Mutating a minibinder against a Prp3 domain protein

The target is the small nuclear ribonucleoprotein Prp3 C-terminal domain-containing protein from Gloeophyllaceae.

Target sequence: MPPADLRAVLFFHHISNRAKIRSLHQLTVEHSLRGYLKLGKPAVLVCQGEESDVDEYLKKVKSMRWQQARVEVKDHVASDAAAHIPANLRGLEEVATLSELTQRLRLLGSDWERWFKRGMGFGPR

Starting binder sequence: MARSSKSLEELARRVIRLYREAAREGDEYALFAMIRHELRDLSEEELVEFFEIMRRRRGDGEAAKILDIFADYFEGAVEEARRRRRR

In silico complex, binder last:
């Protein structure tokens, strides 16, 4: 059986610099990851991929200069999870709001939504 | 390392300002994320005092809304502070 994917949520104080945005997109593709990115203040990135790719990606992203950046949660996607971020979504898809990001994760399944909300410290709503 | 009550009052004002700004944008989850970020380094005792400051300001309306958003977080912080006092 293939090893389970790793998934992670990154929080950034803000992202508005075009060169950094291009770097995030390129790094995500280079590591064969898929995910979502909400820009602005705050910025949040959700990604998924093979464990070594995600770990290398996170190391490279954290080495960039940010006012504040942190990994809120990182764990393996359960082997019995109903869905993964779509395979046809390569790299990052930008979303306008965290509400939209949460909705995209809800469409993947309640496990993804609960995981994201737990990582971000959101309460039930 | 306890923050002064004056410093926590300033934080409360900043959090209310963040709420007003974010409400205009209509992204409640972004608001929650930024407010949680602002509070992340407070000790449990400082969180309890911060939320008491917010309760005293609840006639403001925005303070009441912020307290509602953070209900579970606040309850967890108080419970943890009570556990620490029993040790």
């Amino acid at each position: 059986m293939p090893p389970a994917d790793l998934r992670a949520v990154l929080f950034f104080h803000h992202i508005s610099n075009r060169a950094k945005i291009r770097s995030l997109h390129q790094l995500t593709v280079e590591h064969s990851l898929r995910g979502y990115l909400k820009l602005g203040k705050p910025a949040v990135l959700v990604c998924q991929g093979e464990e070594s790719d995600v770990d290398e990606y996170l190391k490279k992203v954290k080495s960039m200069r940010w006012q504040q950046a942190r990994v809120e949660v990182k764990d393996h996607v359960a082997s019995d999870a109903a869905a993964h971020i779509p395979a046809n979504l390569r790299g990052l898809e930008e979303v306008a709001t965290l509400s939209e990001l949460t909705q995209r994760l809800r469409l993947l399944g309640s496990d993804w939504e609960r995981w994201f909300k737990r990582g971000m410290g959101f309460g039930p709503r | 390392m306890a923050r002064s009550s004056k410093s926590l009052e300033e934080l409360a004002r900043r959090v209310i300002r963040l709420y007003r700004e974010a409400a205009r944008e209509g992204d409640e989850y972004a608001l929650f994320a930024m407010i949680r970020h602002e509070l992340r380094d407070l000790s449990e005792e400082e969180l309890v005092e911060f939320f008491e400051i917010m309760r005293r300001r609840r006639g403001d309306g925005e303070a009441a809304k912020i307290l509602d958003i953070f209900a579970d977080y606040f309850e967890g912080a108080v419970e943890e502070a009570r556990r620490r006092r029993r040790r």

All structures and changes in binding described here are computer predictions, not laboratory measurements.

Trial 1. The binder mutations p.Tyr29Phe, p.Phe32Leu and p.Arg40Tyr give a predicted loss. All three sit on helix 2. In the working design, so far the starting sequence, Tyr29 lies against target Leu98, Ser99, Lys117 and Phe122, and Phe32 against target Gly121 and Phe122. Arg40 is close to target Arg70, another positive charge. Any relief from removing that pairing may be outweighed by altered packing, but the mutant cannot be placed reliably on the target, so its contacts are unknown.

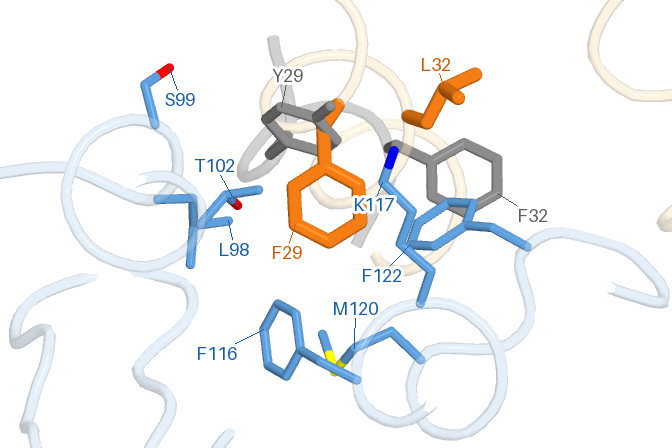
Binder p.Tyr29Phe and p.Phe32Leu near target Leu98, Lys117 and Phe122, with old side chains gray, new ones orange and target residues blue. In every panel, a dashed line is a polar contact in that particular model; the description keeps to bonds found in a majority of the models.

Trial 2. Pairing p.Ala33Gly with p.Arg36Tyr brings a predicted loss. On binder helix 2, Ala33 touches target Phe122, while Arg36 lies along target Met120 and Gly121 and hydrogen-bonds to the Met120 backbone. No dependable complex emerges. Glycine removes a methyl group and tends to loosen helices, and tyrosine lacks arginine's flexible reach, so either could be responsible.

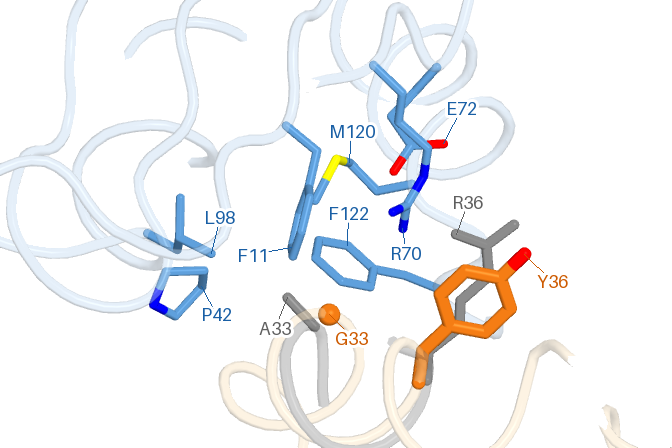
Binder p.Ala33Gly and p.Arg36Tyr, overlaid on the earlier pose, with target Phe11, Met120 and Phe122.

Trial 3. With p.Tyr29Leu, p.Arg36Phe and p.Arg40Asp, the result is a predicted loss. Aspartate could in principle attract target Arg70, but phenylalanine cannot make the side-chain hydrogen bond that binder Arg36 offers the target backbone. Leucine keeps position 29 hydrophobic while shrinking it. With the binding mode uncertain, these effects cannot be separated.

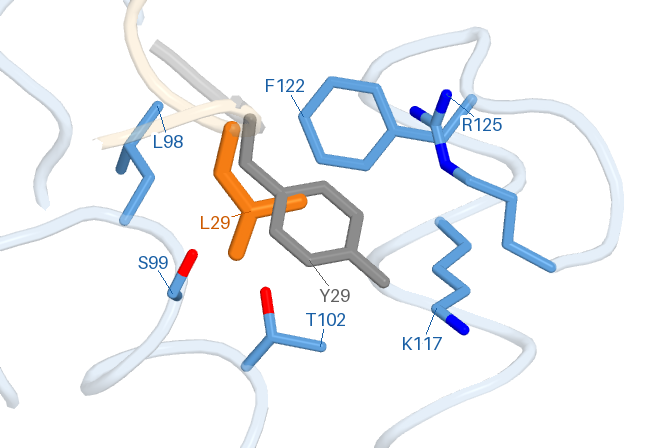
Binder p.Tyr29Leu, overlaid on the earlier pose, with target Leu98, Ser99 and Phe122.

Trial 4. The mutations p.Asp27Lys and p.Ala30Val lead to a predicted loss. Binder Asp27, in the loop before helix 2, rests on target Thr97 and Leu98 and hydrogen-bonds to the backbone of Leu98 and Ser99 and to the Ser99 side chain. Binder Ala30 also touches Leu98. The mutant has no trustworthy placement, plausibly because lysine's side chain cannot accept hydrogen bonds or because valine crowds a close fit.

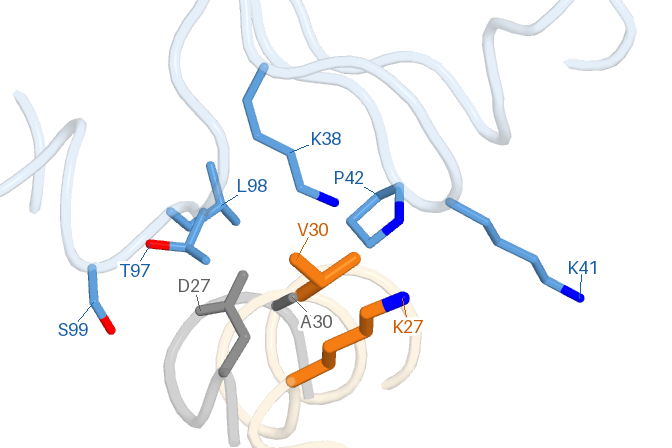
Binder p.Asp27Lys and p.Ala30Val, overlaid on the earlier pose, with target Thr97, Leu98 and Ser99.

Trial 5. Combining p.Tyr29Ser, p.His37Ser and p.Asp72His yields a predicted loss. Binder His37, on helix 2, contacts target Phe11 and Gln68 and hydrogen-bonds to target Arg70, whereas binder Asp72, on helix 4, has no lasting contact. Serine may be too short to replace either ring, though the complex is too uncertain to show it.

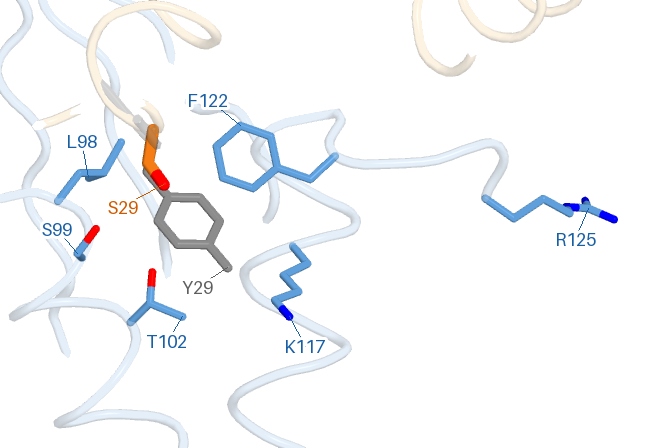
Binder p.Tyr29Ser beside target Leu98, Ser99, Lys117 and Phe122.

Trial 6. For p.Asp27Asn, p.Ala30Met and p.Phe32Trp, the outcome is a predicted loss. Asparagine keeps the shape of binder Asp27 but drops its charge, which may weaken the hydrogen bonds around target Ser99. The other two mutations add bulk against target Leu98 and Phe122. Crowding is thus another possible cause, and there is no reliable pose to decide between them.

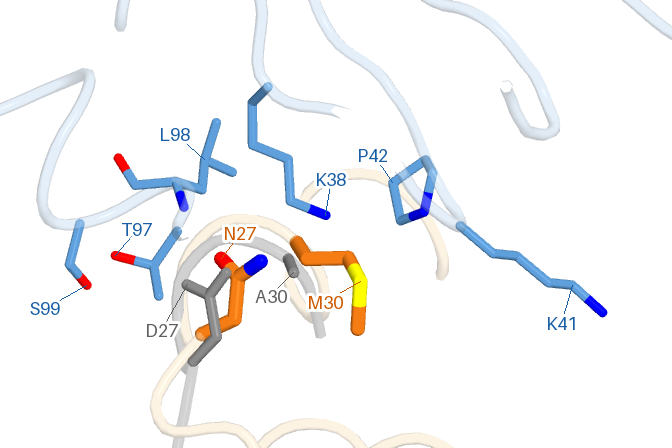
Binder p.Asp27Asn and p.Ala30Met with target Pro42, Thr97, Leu98 and Ser99.

Trial 7. The set p.Tyr29Phe, p.Arg36Ile and p.Asp72Ala produces a predicted loss, with no settled binding mode. Binder position 29 sheds only a hydroxyl, and position 72 has no steady contact to give up. Suspicion falls on isoleucine, which cannot replace Arg36's hydrogen bond to target Met120, although that mutation is not tested alone.

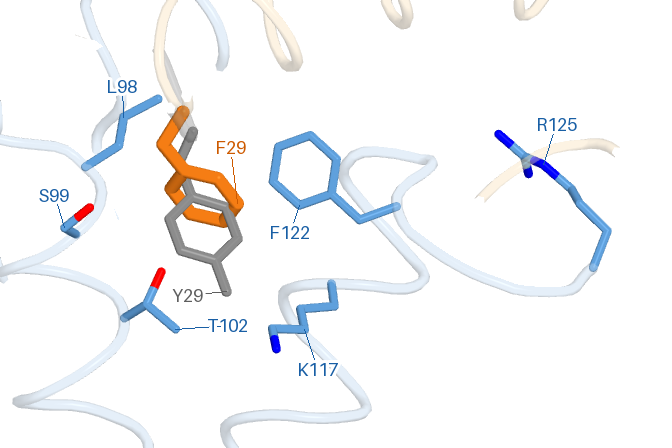
Binder p.Tyr29Phe near target Leu98, Lys117 and Phe122.

Trial 8. Introducing p.Phe32Leu and p.His37Arg results in a predicted loss. Leucine removes the binder's ring from beside target Phe122. Arginine puts a long, positive donor where binder His37 hydrogen-bonds to target Arg70, itself a positive donor. That mismatch is a reasonable explanation, but the mutant's position remains unresolved.

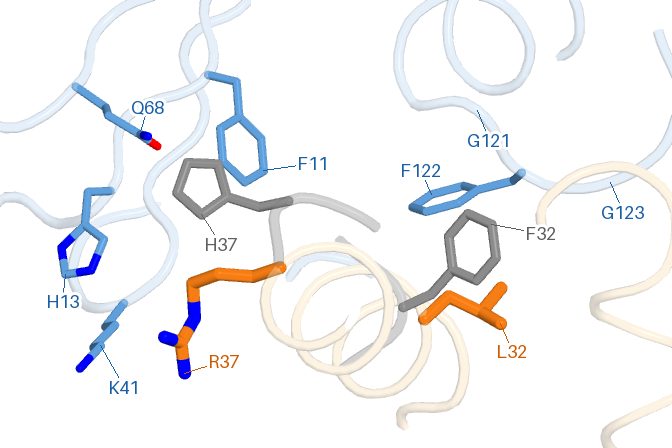
Binder p.Phe32Leu and p.His37Arg with target Phe11, Gln68, Gly121 and Phe122.

Trial 9. Together, p.Asp27Thr and p.Tyr29Gln register a predicted loss and leave no credible complex. Threonine is probably a poor substitute for the binder carboxylate that meets target Leu98 and Ser99. Glutamine brings a polar amide to target Leu98 and Phe122, which should prefer a hydrophobic neighbor.

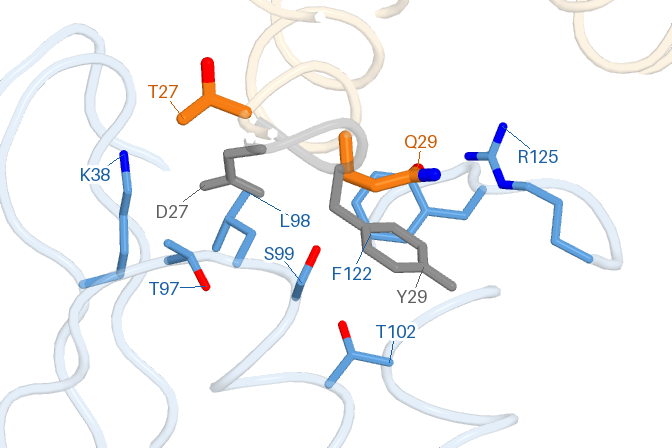
Binder p.Asp27Thr and p.Tyr29Gln, overlaid on the earlier pose, with target Thr97, Leu98, Ser99 and Phe122.

Trial 10. On its own, p.Ala33Val causes a predicted loss. Binder Ala33 sits against target Phe122, and with valine the binder no longer docks convincingly. The branched side chain may not fit, and it also suits a helix less well. Alongside the glycine mutant of trial 2, this suggests that alanine offers a useful mix of small size and helix stability.

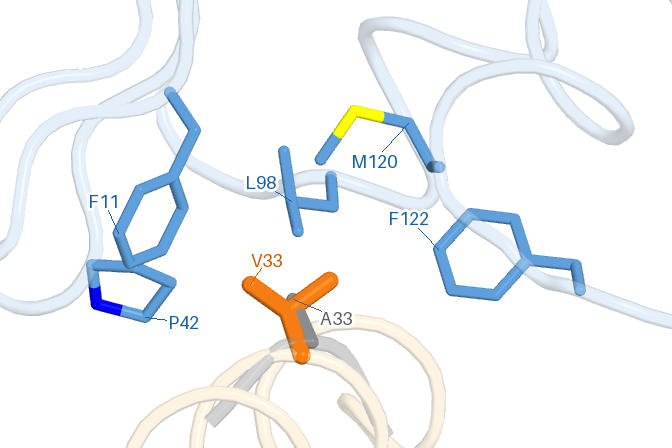
Binder p.Ala33Val among target Phe11, Pro42, Leu98, Met120 and Phe122.

Trial 11. The single mutation p.Tyr73Asp gives a predicted loss. Binder Tyr73, on helix 4, makes no persistent contact with the target, so the contacts do not explain why the pose becomes uncertain. Replacing a large ring with a charge might disturb the binder's own fold.

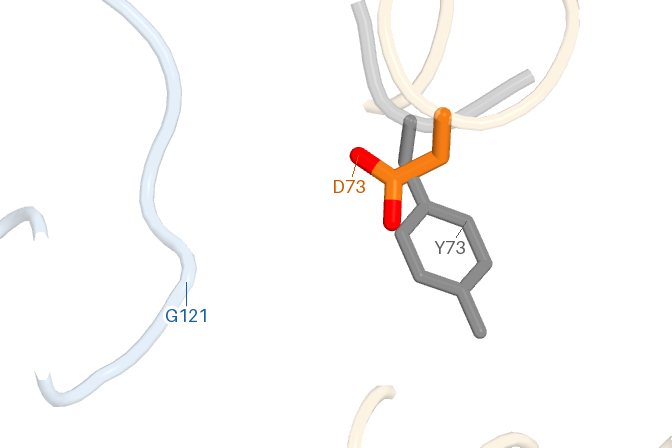
Binder p.Tyr73Asp, overlaid on the earlier pose, with target Gly121.

Trial 12. With p.Tyr29Leu, p.His37Asn and p.Ile69Leu comes a large predicted gain, and all three enter the working design. Binder Leu29 keeps target Leu98 and Phe122 while releasing Ser99 and Lys117. Binder Asn37 retains the contact with target Phe11 and the hydrogen bond to Arg70, and adds one to Gln68, as suits an amide that can both donate and accept. Leu69, on helix 4, makes no steady target contact, like the isoleucine before it. Nearby, binder Ala30 picks up target Pro42, and Asp27 stops packing against Leu98. The added hydrogen bond is an attractive explanation, but no mutation is isolated. Leu29 also appears in trial 3, so a combination's loss need not condemn each member.

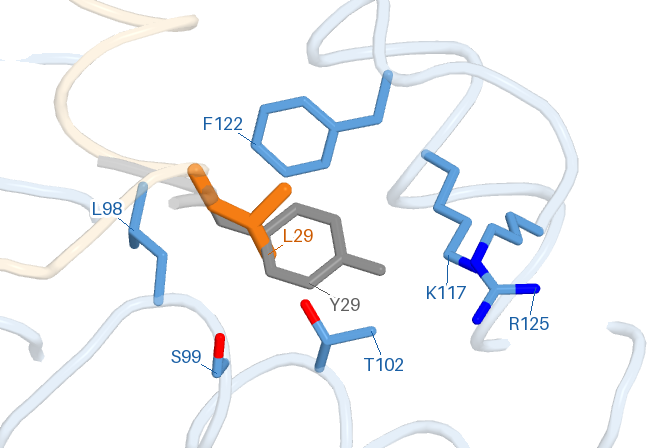
Binder p.Tyr29Leu beside target Leu98, Ser99, Lys117 and Phe122.

Trial 13. The pair p.Phe32Tyr and p.Ala77Ile delivers a predicted gain, and both are kept. Binder Tyr32 stays against target Phe122 but leaves Gly121, and position 77, on helix 4, has no regular target contact before or after. Binder Arg36 shifts its backbone hydrogen bond from target Met120 to Gly121 and moves away from the like charge of target Arg70. Binder Ala33 regains its contact with Phe122. This resettling may account for the gain, though either mutation could drive it.

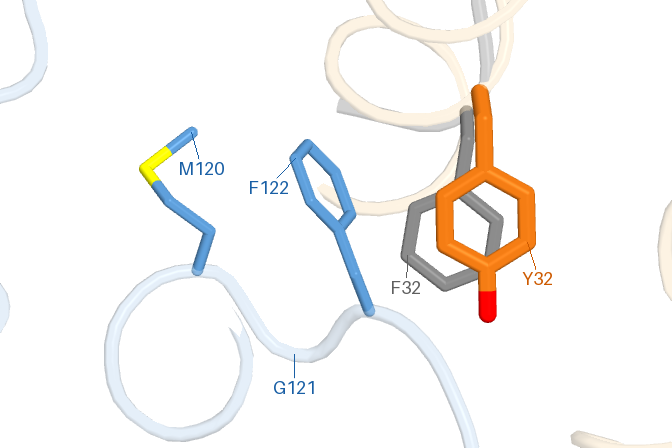
Binder p.Phe32Tyr with target Met120, Gly121 and Phe122.

Trial 14. Applying p.Asp27Tyr, p.Leu29Ala and p.Arg40Leu leads to a large predicted loss. In the working design, binder Asp27 touches target Thr97 and hydrogen-bonds to the Leu98 backbone, and Leu29 spans target Leu98 and Phe122. The mutant finds no dependable pose. Losing the carboxylate and most of the leucine side chain probably outweighs any benefit of removing the charge beside target Arg70.

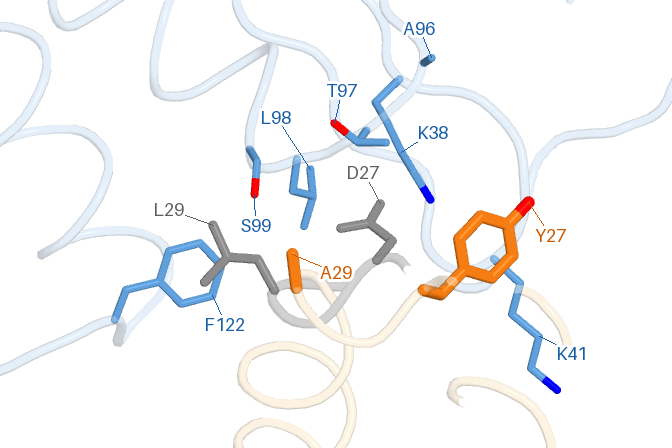
Binder p.Asp27Tyr and p.Leu29Ala, overlaid on the earlier pose, with target Thr97, Leu98 and Phe122.

Trial 15. The mutations p.Asp27Met and p.Ala30Met bring a large predicted loss, with the placement again uncertain. Methionine is a poor hydrogen-bond partner for the target Leu98 backbone. It may also be too long to replace binder Ala30, which fits against target Pro42 and Leu98. Trials 4 and 6 change the same two positions, so their separate roles stay unknown.

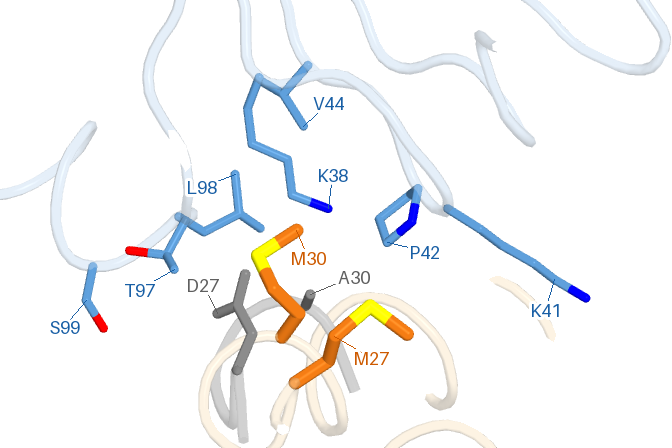
Binder p.Asp27Met and p.Ala30Met, overlaid on the earlier pose, with target Pro42, Thr97 and Leu98.

Trial 16. Combining p.Asp27Leu and p.Asn37Tyr gives a large predicted loss and no convincing complex. Leucine's side chain cannot hydrogen-bond to target Leu98, and tyrosine is probably too bulky to meet target Gln68 and Arg70 as binder Asn37 does. Two polar anchors are likely lost at once.

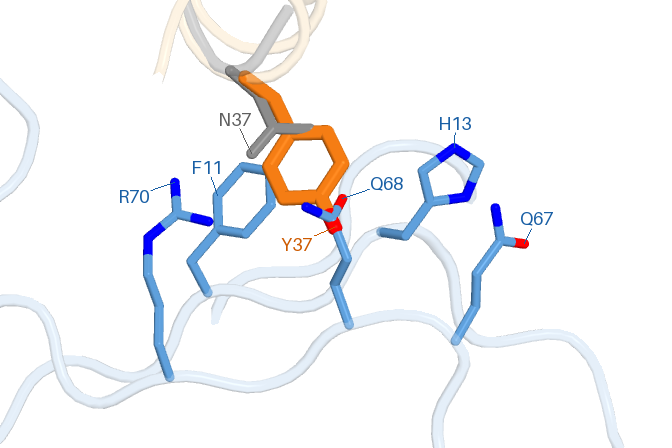
Binder p.Asn37Tyr, overlaid on the earlier pose, with target Phe11, Gln68 and Arg70.

Trial 17. Alone, p.Ala22Leu produces a predicted gain and joins the working design. Binder Ala22, on helix 1, has no steady target contact, and leucine only grazes target Lys41. However, the neighboring binder Glu21 now forms a salt bridge with that lysine. The benefit may therefore be indirect, with leucine settling helix 1 so that the charges meet.

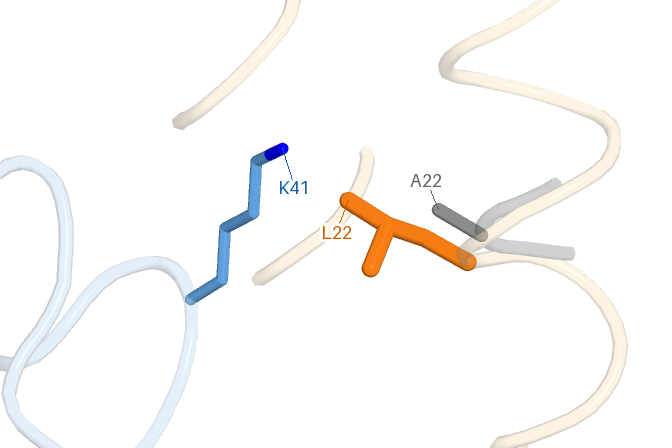
Binder p.Ala22Leu beside target Lys41.

The best design overall carries p.Ala22Leu, p.Tyr29Leu, p.Phe32Tyr, p.His37Asn, p.Ile69Leu and p.Ala77Ile. It shows a large predicted gain over the start, and its interface is modelled with confidence.

Final binder sequence: MARSSKSLEELARRVIRLYRELAREGDELALYAMIRNELRDLSEEELVEFFEIMRRRRGDGEAAKILDLFADYFEGIVEEARRRRRR

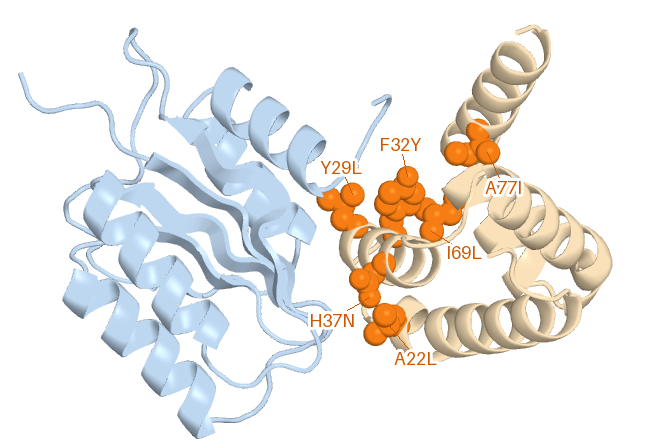
The final complex, with the target pale blue, the binder pale orange and side chains that differ from the start as orange spheres.

Against this target, the predictions favor a binder helix that covers target Leu98 and Phe122 with closely fitted side chains: leucine at binder position 29, alanines at 30 and 33, and an aromatic ring at 32, tyrosine in the best design. Binder Met34, never mutated, extends the packing to target His13, Lys41 and Pro42.

Around this patch, the predictions favor polar anchors. Binder Asp27 meets the target Leu98 backbone, Arg36 reaches the Gly121 backbone, and the compact amide of Asn37 pairs with target Gln68 and Arg70. Binder Glu21 supplies a negative charge for target Lys41, apparently helped by Leu22.

The changes to avoid, judging mostly from combined mutations, are replacing binder Asp27 or Arg36, enlarging Ala30, putting a polar or very small residue at 29, and placing a bulky or positive one at 37. Single mutations argue directly against valine at 33 and aspartate at 73. Binder Arg40 still sits near the like charge of target Arg70, but every replacement comes with other mutations and a predicted loss, so the best side chain there remains an open question.